Substitutions in a minibinder against an ArsR family protein

The target is a putative regulatory protein of the ArsR family, possibly a single domain of it.

Target sequence: MSMKDAVFSRDPDDVRAEPAPDLRPVEGPEADEDLARLAKALGHPTRVMILRRVRVRDGCTCTELVGELGLAQSTVSEHLRVLREAGLVHASEGEAPRNPYRADVHRLRRLKALVGSL

Starting binder sequence: MVEELRELIRYAKRVKRRNGHRYSPERNRLIDKKIRTLEEILEKLEEAGEEERKKLEKEYEDMADILYVAILFSLDYLYDPSLEEEEHQ

Structure prediction before any mutation:
């Protein structure tokens, strides 16, 4: 029953420190949909630049990104929102624009696996 | 879309030329294949008239985004290999 599968979906807030192996298939309709959704979130050069900085520094604030990229704060905040909604970054405790963002290593590993078969 | 795609292709070719020795032959082949696919899409878009281009951009939107990201992963740009080596690069 397909509706029960939706109820049993993987817990998106998996709290394990060590990443569990992601055993989901990298081909098929669900994989294609995941890939398209994640790629769309990164289909903008600025969001790629932001994700890379957030990944490299293990934490980066909107304020820091604004200063480094030379963009308006509202522009950087909107890009961060797109990345966060796709699950590619997470905001740490604190209030924007000073709370740090971190890349989601599980989501990046999933994306890497999805694109690796291309 | 056309301008971004053209710049990505140029960038990918430049990185591969400079750093191809760092990647396995298989990785280099996969980069080349993805670049050629993007080049084919670019050629279709450049040859199209305005209305046909809008249609083609809609048809290739997901594929172009996916290949764009796949090439960035293949070039280590999103991961930055220095993350394994720490801070200076």
């Amino acid at each position: 029953m397909s509706m029960k599968d939706a109820v049993f979906s993987r817990d998106p807030d998996d709290v394990r420190a060590e990443p569990a192996p992601d055993l989901r298939p990298v081909e098929g309709p669900e994989a294609d949909e995941d890939l398209a959704r994640l790629a769309k979130a990164l289909g903008h050069p600025t969001r790629v630049m932001i994700l890379r900085r957030v990944r490299v520094r293990d934490g980066c604030t909107c304020t820091e990104l604004v200063g480094e990229l030379g963009l308006a704060q509202s522009t950087v905040s909107e890009h961060l929102r797109v990345l966060r909604e796709a699950g590619l970054v997470h905001a740490s405790e604190g209030e924007a624009p000073r709370n740090p963002y971190r890349a989601d290593v599980h989501r990046l590993r999933r994306l890497k696996a999805l694109v690796g078969s291309l | 879309m056309v301008e971004e795609l053209r710049e990505l292709i140029r960038y990918a070719k430049r990185v591969k030329r400079r750093n191809g020795h760092r990647y396995s032959p298989e990785r280099n082949r996969l980069i080349d294949k993805k670049i050629r696919t993007l080049e084919e899409i670019l050629e279709k878009l450049e040859e199209a008239g305005e209305e046909e281009r809008k249609k083609l951009e809609k048809e290739y939107e997901d594929m172009a985004d996916i290949l764009y990201v796949a090439i960035l992963f293949s070039l280590d740009y999103l991961y930055d290999p220095s993350l394994e080596e720490e801070e200076h690069q």

Every structure and effect described here comes from computational prediction rather than measurement.

Problem: What happens when the starting binder receives Ile66→Glu, in its third helix?

Solution: The variant is a far poorer predicted binder, and the start remains the working design. Ile66 rests against the target's Leu35, Ala36 and Ala39, whereas the glutamate variant cannot be placed reliably on the target at all. Burying a charge against this nonpolar patch is probably too costly.

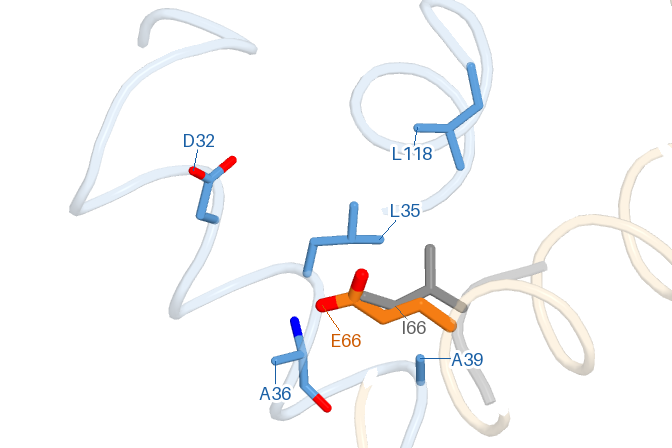
Ile66→Glu is overlaid on the earlier pose, with the old side chain gray, the new one orange and target residues, including Leu35, Ala36 and Ala39, blue. Here and below, any dashes link polar atoms that lie close in one sampled model; the description keeps to bonds found in a majority of the models.

Problem: How does Leu8→Gln, in the binder's first helix, fare?

Solution: It scores far above the start and becomes the working design. Leucine makes no consistent contact, but glutamine hydrogen-bonds to the backbone of target Gly43, and binder Tyr68 now lies against that glycine too. Glycine leaves its backbone accessible, so the new bond plausibly anchors the helix.

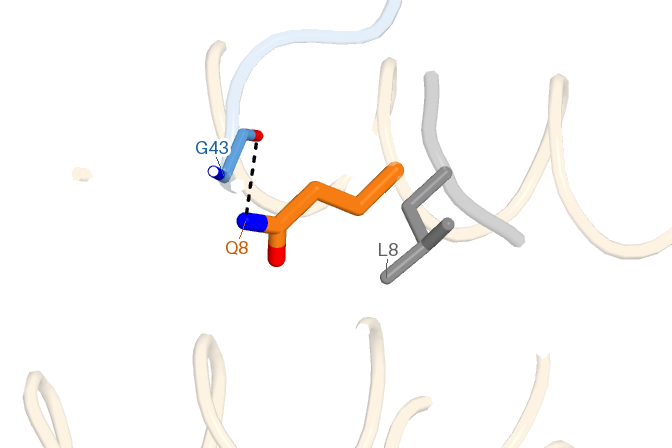
Leu8→Gln appears beside target Gly43, with the old binder overlaid on the new pose.

Problem: What does Tyr79→Leu do in the loop after the binder's third helix?

Solution: It is predicted to boost binding and is kept. Tyrosine hydrogen-bonds to the backbone of target Leu108 and leans on Arg55 and Lys112. Leucine retains the Lys112 contact and a backbone hydrogen bond to Arg55, but meets Leu108 through packing instead. A smaller, nonpolar side chain may fit this spot better.

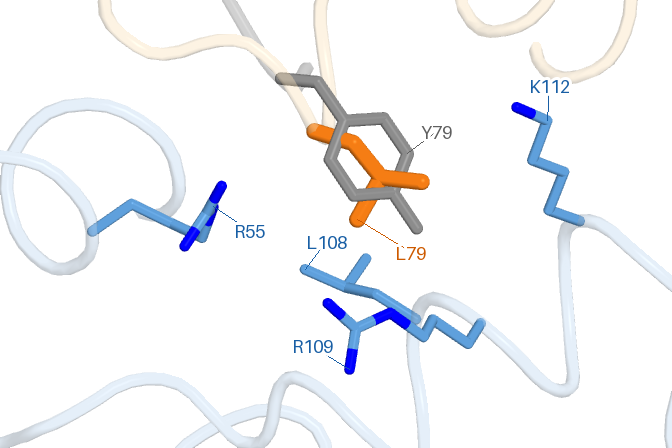
Tyr79→Leu is shown among target Arg55, Leu108, Arg109 and Lys112.

Problem: Does Asp65→Asn, in the binder's third helix, make a difference?

Solution: The substitution is computed to be favorable and joins the working design. Both side chains touch target Ala39 and Lys40, so the local contacts do not explain the gain. Elsewhere, binder Glu7 picks up target Pro45 and binder Asp62 meets target Ala36. Removing a charge may let the helices settle more closely.

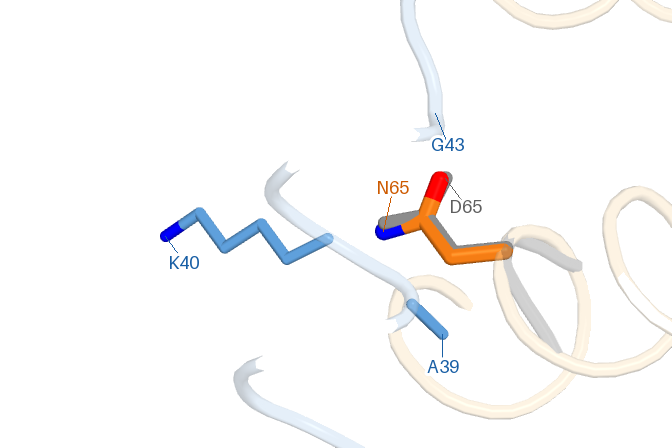
Asp65→Asn is drawn with target Ala39, Lys40 and Gly43.

Problem: What comes of Asn19→Arg + Glu59→Lys + Tyr68→Phe, spanning the binder's first and third helices?

Solution: The result is a better predicted binder, and all three substitutions carry forward. Phe68 keeps tyrosine's contacts with target Gly43 and Val48 and adds Leu42 and Pro45, a nonpolar surface suited to a ring without a hydroxyl. Position 19, previously free, now sits near the like charge of target Arg52, while position 59 has no lasting contact either way. Binder Tyr77 gains a hydrogen bond to Arg52, and binder Leu83 trades its backbone bond to that residue for packing there and on target Val56. Binder Glu85 loses a salt bridge to target Arg53. Phe68 is a plausible contributor, but the trial cannot assign credit.

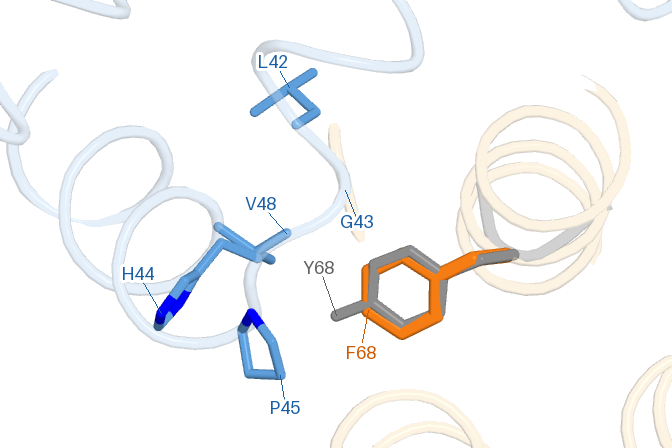
Tyr68→Phe is shown with target Leu42, Gly43, Pro45 and Val48, the old binder overlaid on the new pose.

Problem: What is the effect of Phe73→Met, in the binder's third helix?

Solution: Predicted binding is about the same, so Phe73 stays. Both residues lie against target Leu111 and Lys112, and methionine also reaches Val115. A flexible hydrophobic chain apparently serves as well as a ring.

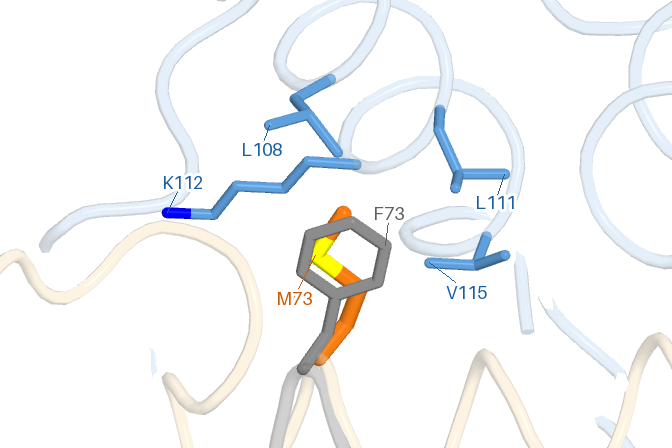
Phe73→Met appears with target Leu108, Leu111, Lys112 and Val115.

Problem: How does Leu83→Lys, in the binder's fourth helix, compare?

Solution: It scores about level with the working design and is set aside. Leucine touches target Arg52, Arg53 and Val56, while lysine keeps only Val56. The packing against the arginines seems to contribute little.

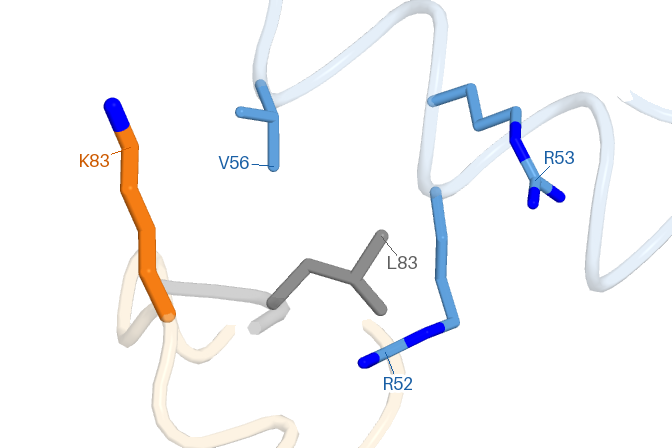
Leu83→Lys is drawn beside target Arg52, Arg53 and Val56.

Problem: What follows from Asp62→Leu, in the binder's third helix?

Solution: The substitution is computed to be neutral and is not kept. Either side chain touches target Ala36, and the more hydrophobic leucine finds no additional partner.

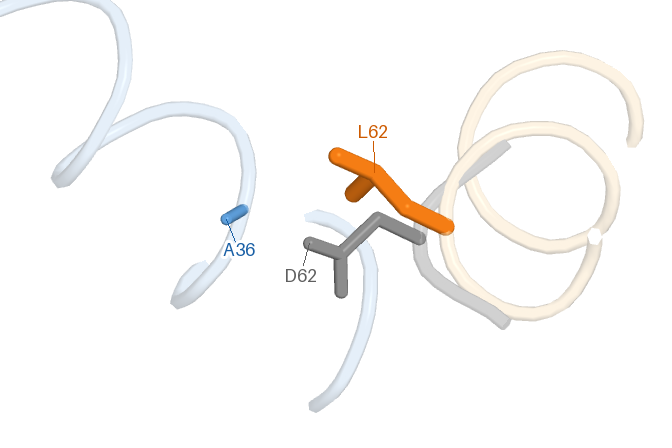
Asp62→Leu is shown next to target Ala36.

Problem: What about Glu4→Thr + Glu7→Met + Lys34→Ala, across the binder's first two helices?

Solution: Predicted binding hardly moves, and the working design stands. Glu7 only grazes target Pro45, whereas Met7 settles against both His44 and Pro45. Thr4 newly brushes target Gly43, and position 34 has no stable contact before or after. The extra packing may be too peripheral to matter.

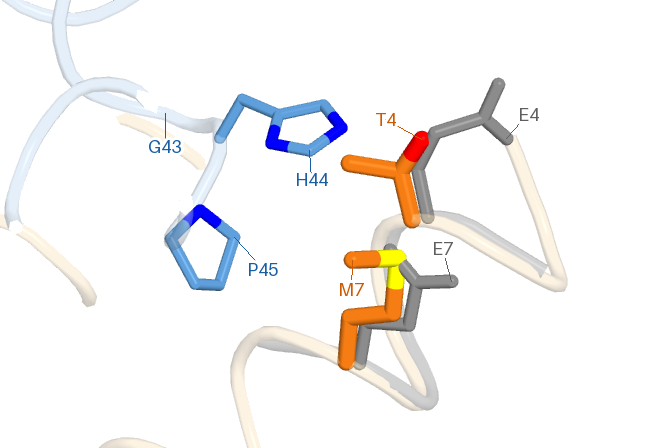
Glu4→Thr + Glu7→Met appear with target Gly43, His44 and Pro45.

Problem: What does Leu83→Ala do in the binder's fourth helix?

Solution: The variant is a comparable predicted binder, and leucine stays. Alanine gives up the packing on target Arg52, Arg53 and Val56, while its backbone hydrogen-bonds to Arg52. Together with the lysine trial, this suggests that the side chain here matters little.

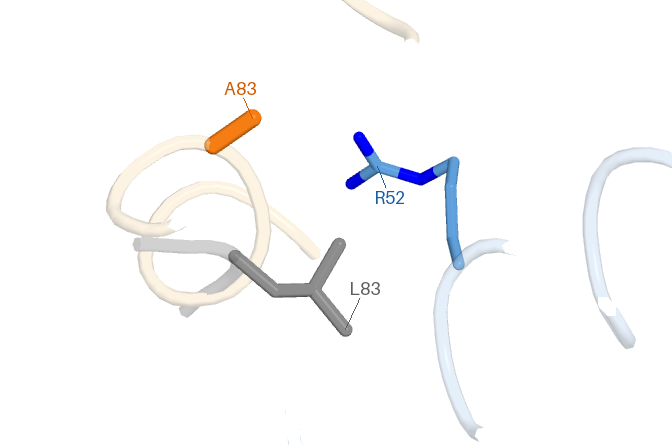
Leu83→Ala is drawn near target Arg52, with the old binder overlaid on the new pose.

Problem: How does Arg19→Lys, in the binder's first helix, turn out?

Solution: It scores much the same and is not adopted. Lysine has no regular target contact, ending the close approach to the positive Arg52, and binder Asp80 gains salt bridges to target Arg52 and Arg55. These charges may be too exposed to water to count for much.

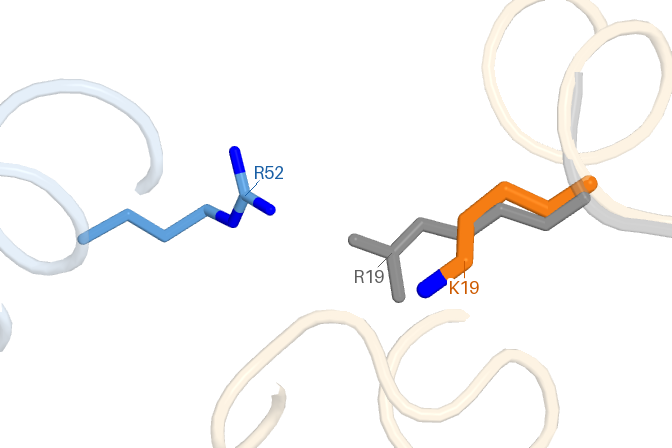
Arg19→Lys is shown with target Arg52.

Problem: What happens with Gln8→Arg, also in the binder's first helix?

Solution: Binding is predicted to hold steady, so Gln8 remains. Each side chain rests on target Gly43 and hydrogen-bonds to its backbone. Their shared ability to donate that bond, which leucine lacks, is probably what counts.

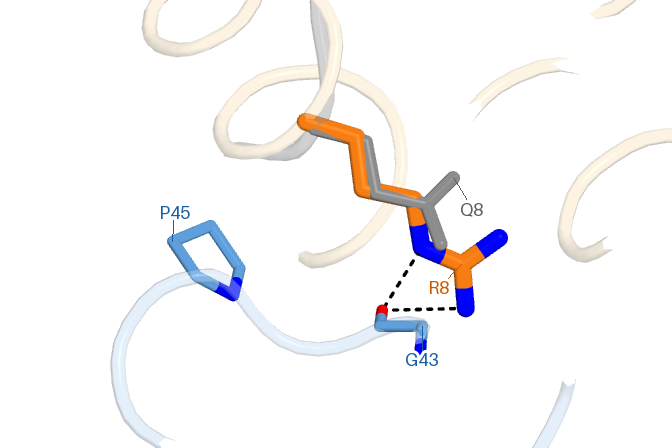
Gln8→Arg appears beside target Gly43 and Pro45.

Problem: How does Glu7→Phe + Tyr11→Val + Asn65→Asp, in the binder's first and third helices, fare?

Solution: The combination is computed to be roughly neutral and is dropped. Phe7 lies against target His44 and Pro45, where glutamate only skims the proline. Val11 keeps Pro45 but loses tyrosine's contacts with target Val48 and Met49. Asp65 retains target Ala39 and Lys40 and adds Gly43. Since aspartate earlier scores below asparagine, gains and losses may cancel here, though no effect is isolated.

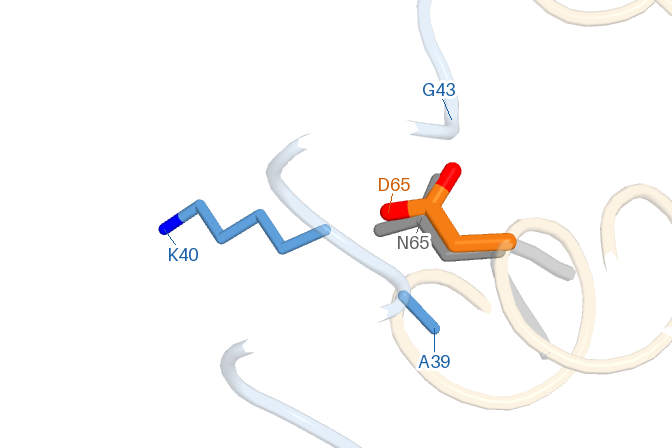
Asn65→Asp is drawn with target Ala39, Lys40 and Gly43.

Problem: Does Leu78→Val, in the loop after the binder's third helix, change anything?

Solution: The variant scores on a par with the working design, which keeps leucine. Leu78 lightly brushes target Leu42, Val48, Arg55 and Leu108. Valine sits more firmly on Leu108, but binder Phe68 loses Leu42, perhaps an even trade.

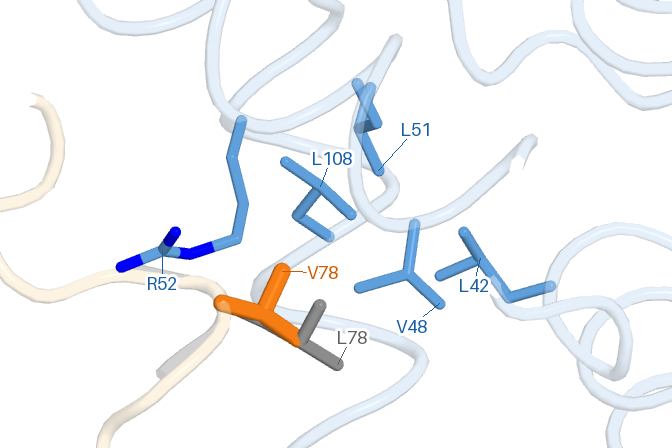
Leu78→Val is shown among target residues including Leu42, Val48 and Leu108.

Problem: What does Phe73→Leu do in the binder's third helix?

Solution: Predicted binding is essentially unchanged, and Phe73 is retained. Like methionine, leucine preserves the contacts with target Leu111 and Lys112 and adds Val115. Hydrophobic character seems more important here than exact shape.

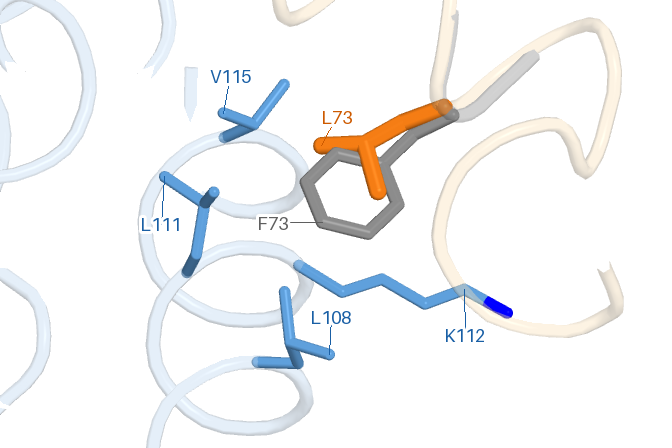
Phe73→Leu appears with target Leu108, Leu111, Lys112 and Val115.

Problem: What results from Asn65→Tyr, in the same binder helix?

Solution: It gives a similar predicted binder and is not carried forward. Tyrosine keeps target Ala39 and Lys40 and adds Gly43. Nearby contacts shuffle, with target Leu42 passing from binder Phe68 to binder Leu78. The position appears to accept uncharged side chains of quite different sizes.

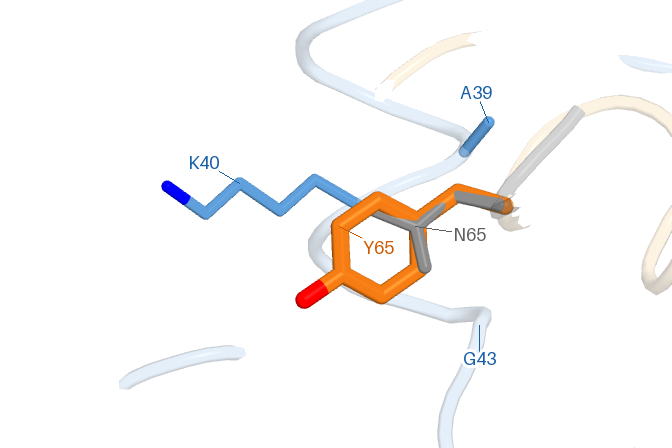
Asn65→Tyr is drawn beside target Ala39, Lys40 and Gly43.

The best design overall carries Leu8→Gln + Asn19→Arg + Glu59→Lys + Asp65→Asn + Tyr68→Phe + Tyr79→Leu. It is a far better predicted binder than the start, with a confidently modelled interface.

Final binder sequence: MVEELREQIRYAKRVKRRRGHRYSPERNRLIDKKIRTLEEILEKLEEAGEEERKKLEKKYEDMANILFVAILFSLDYLLDPSLEEEEHQ

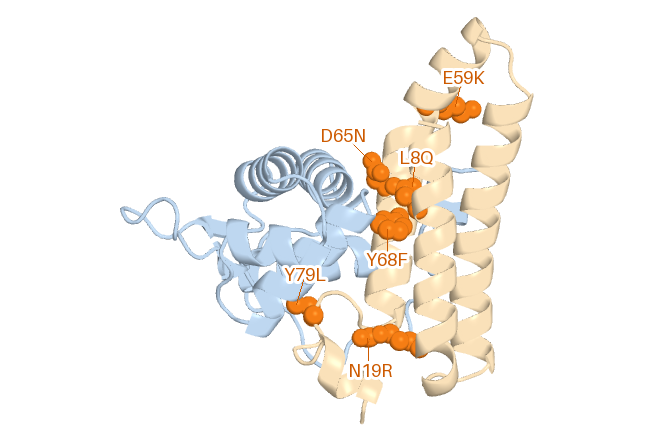
The whole final complex shows the target in pale blue and the binder in pale orange, with side chains that differ from the start as orange spheres.

The predictions favor a binder that covers the target's nonpolar surface with hydrophobic side chains. Binder Ile66 meets target Leu35 and Ala39, binder Phe68 spans target Leu42 to Val48, and binder Leu79, preferred over tyrosine, meets target Leu108. At binder position 73, phenylalanine, methionine or leucine can cover target Leu111. Binder Tyr11, Val69, Leu72 and Tyr77 extend the modelled packing, and binder Glu61 pairs with target Lys40, though none of these is tested alone.

The predictions also favor a hydrogen-bond donor, glutamine or arginine, at binder position 8 for the backbone of target Gly43, and an uncharged residue such as asparagine or tyrosine at 65. The main choices they argue against are glutamate at 66 and leucine at 8. Extra packing or altered charge around binder positions 7, 19, 62 and 83 shows no clear predicted benefit.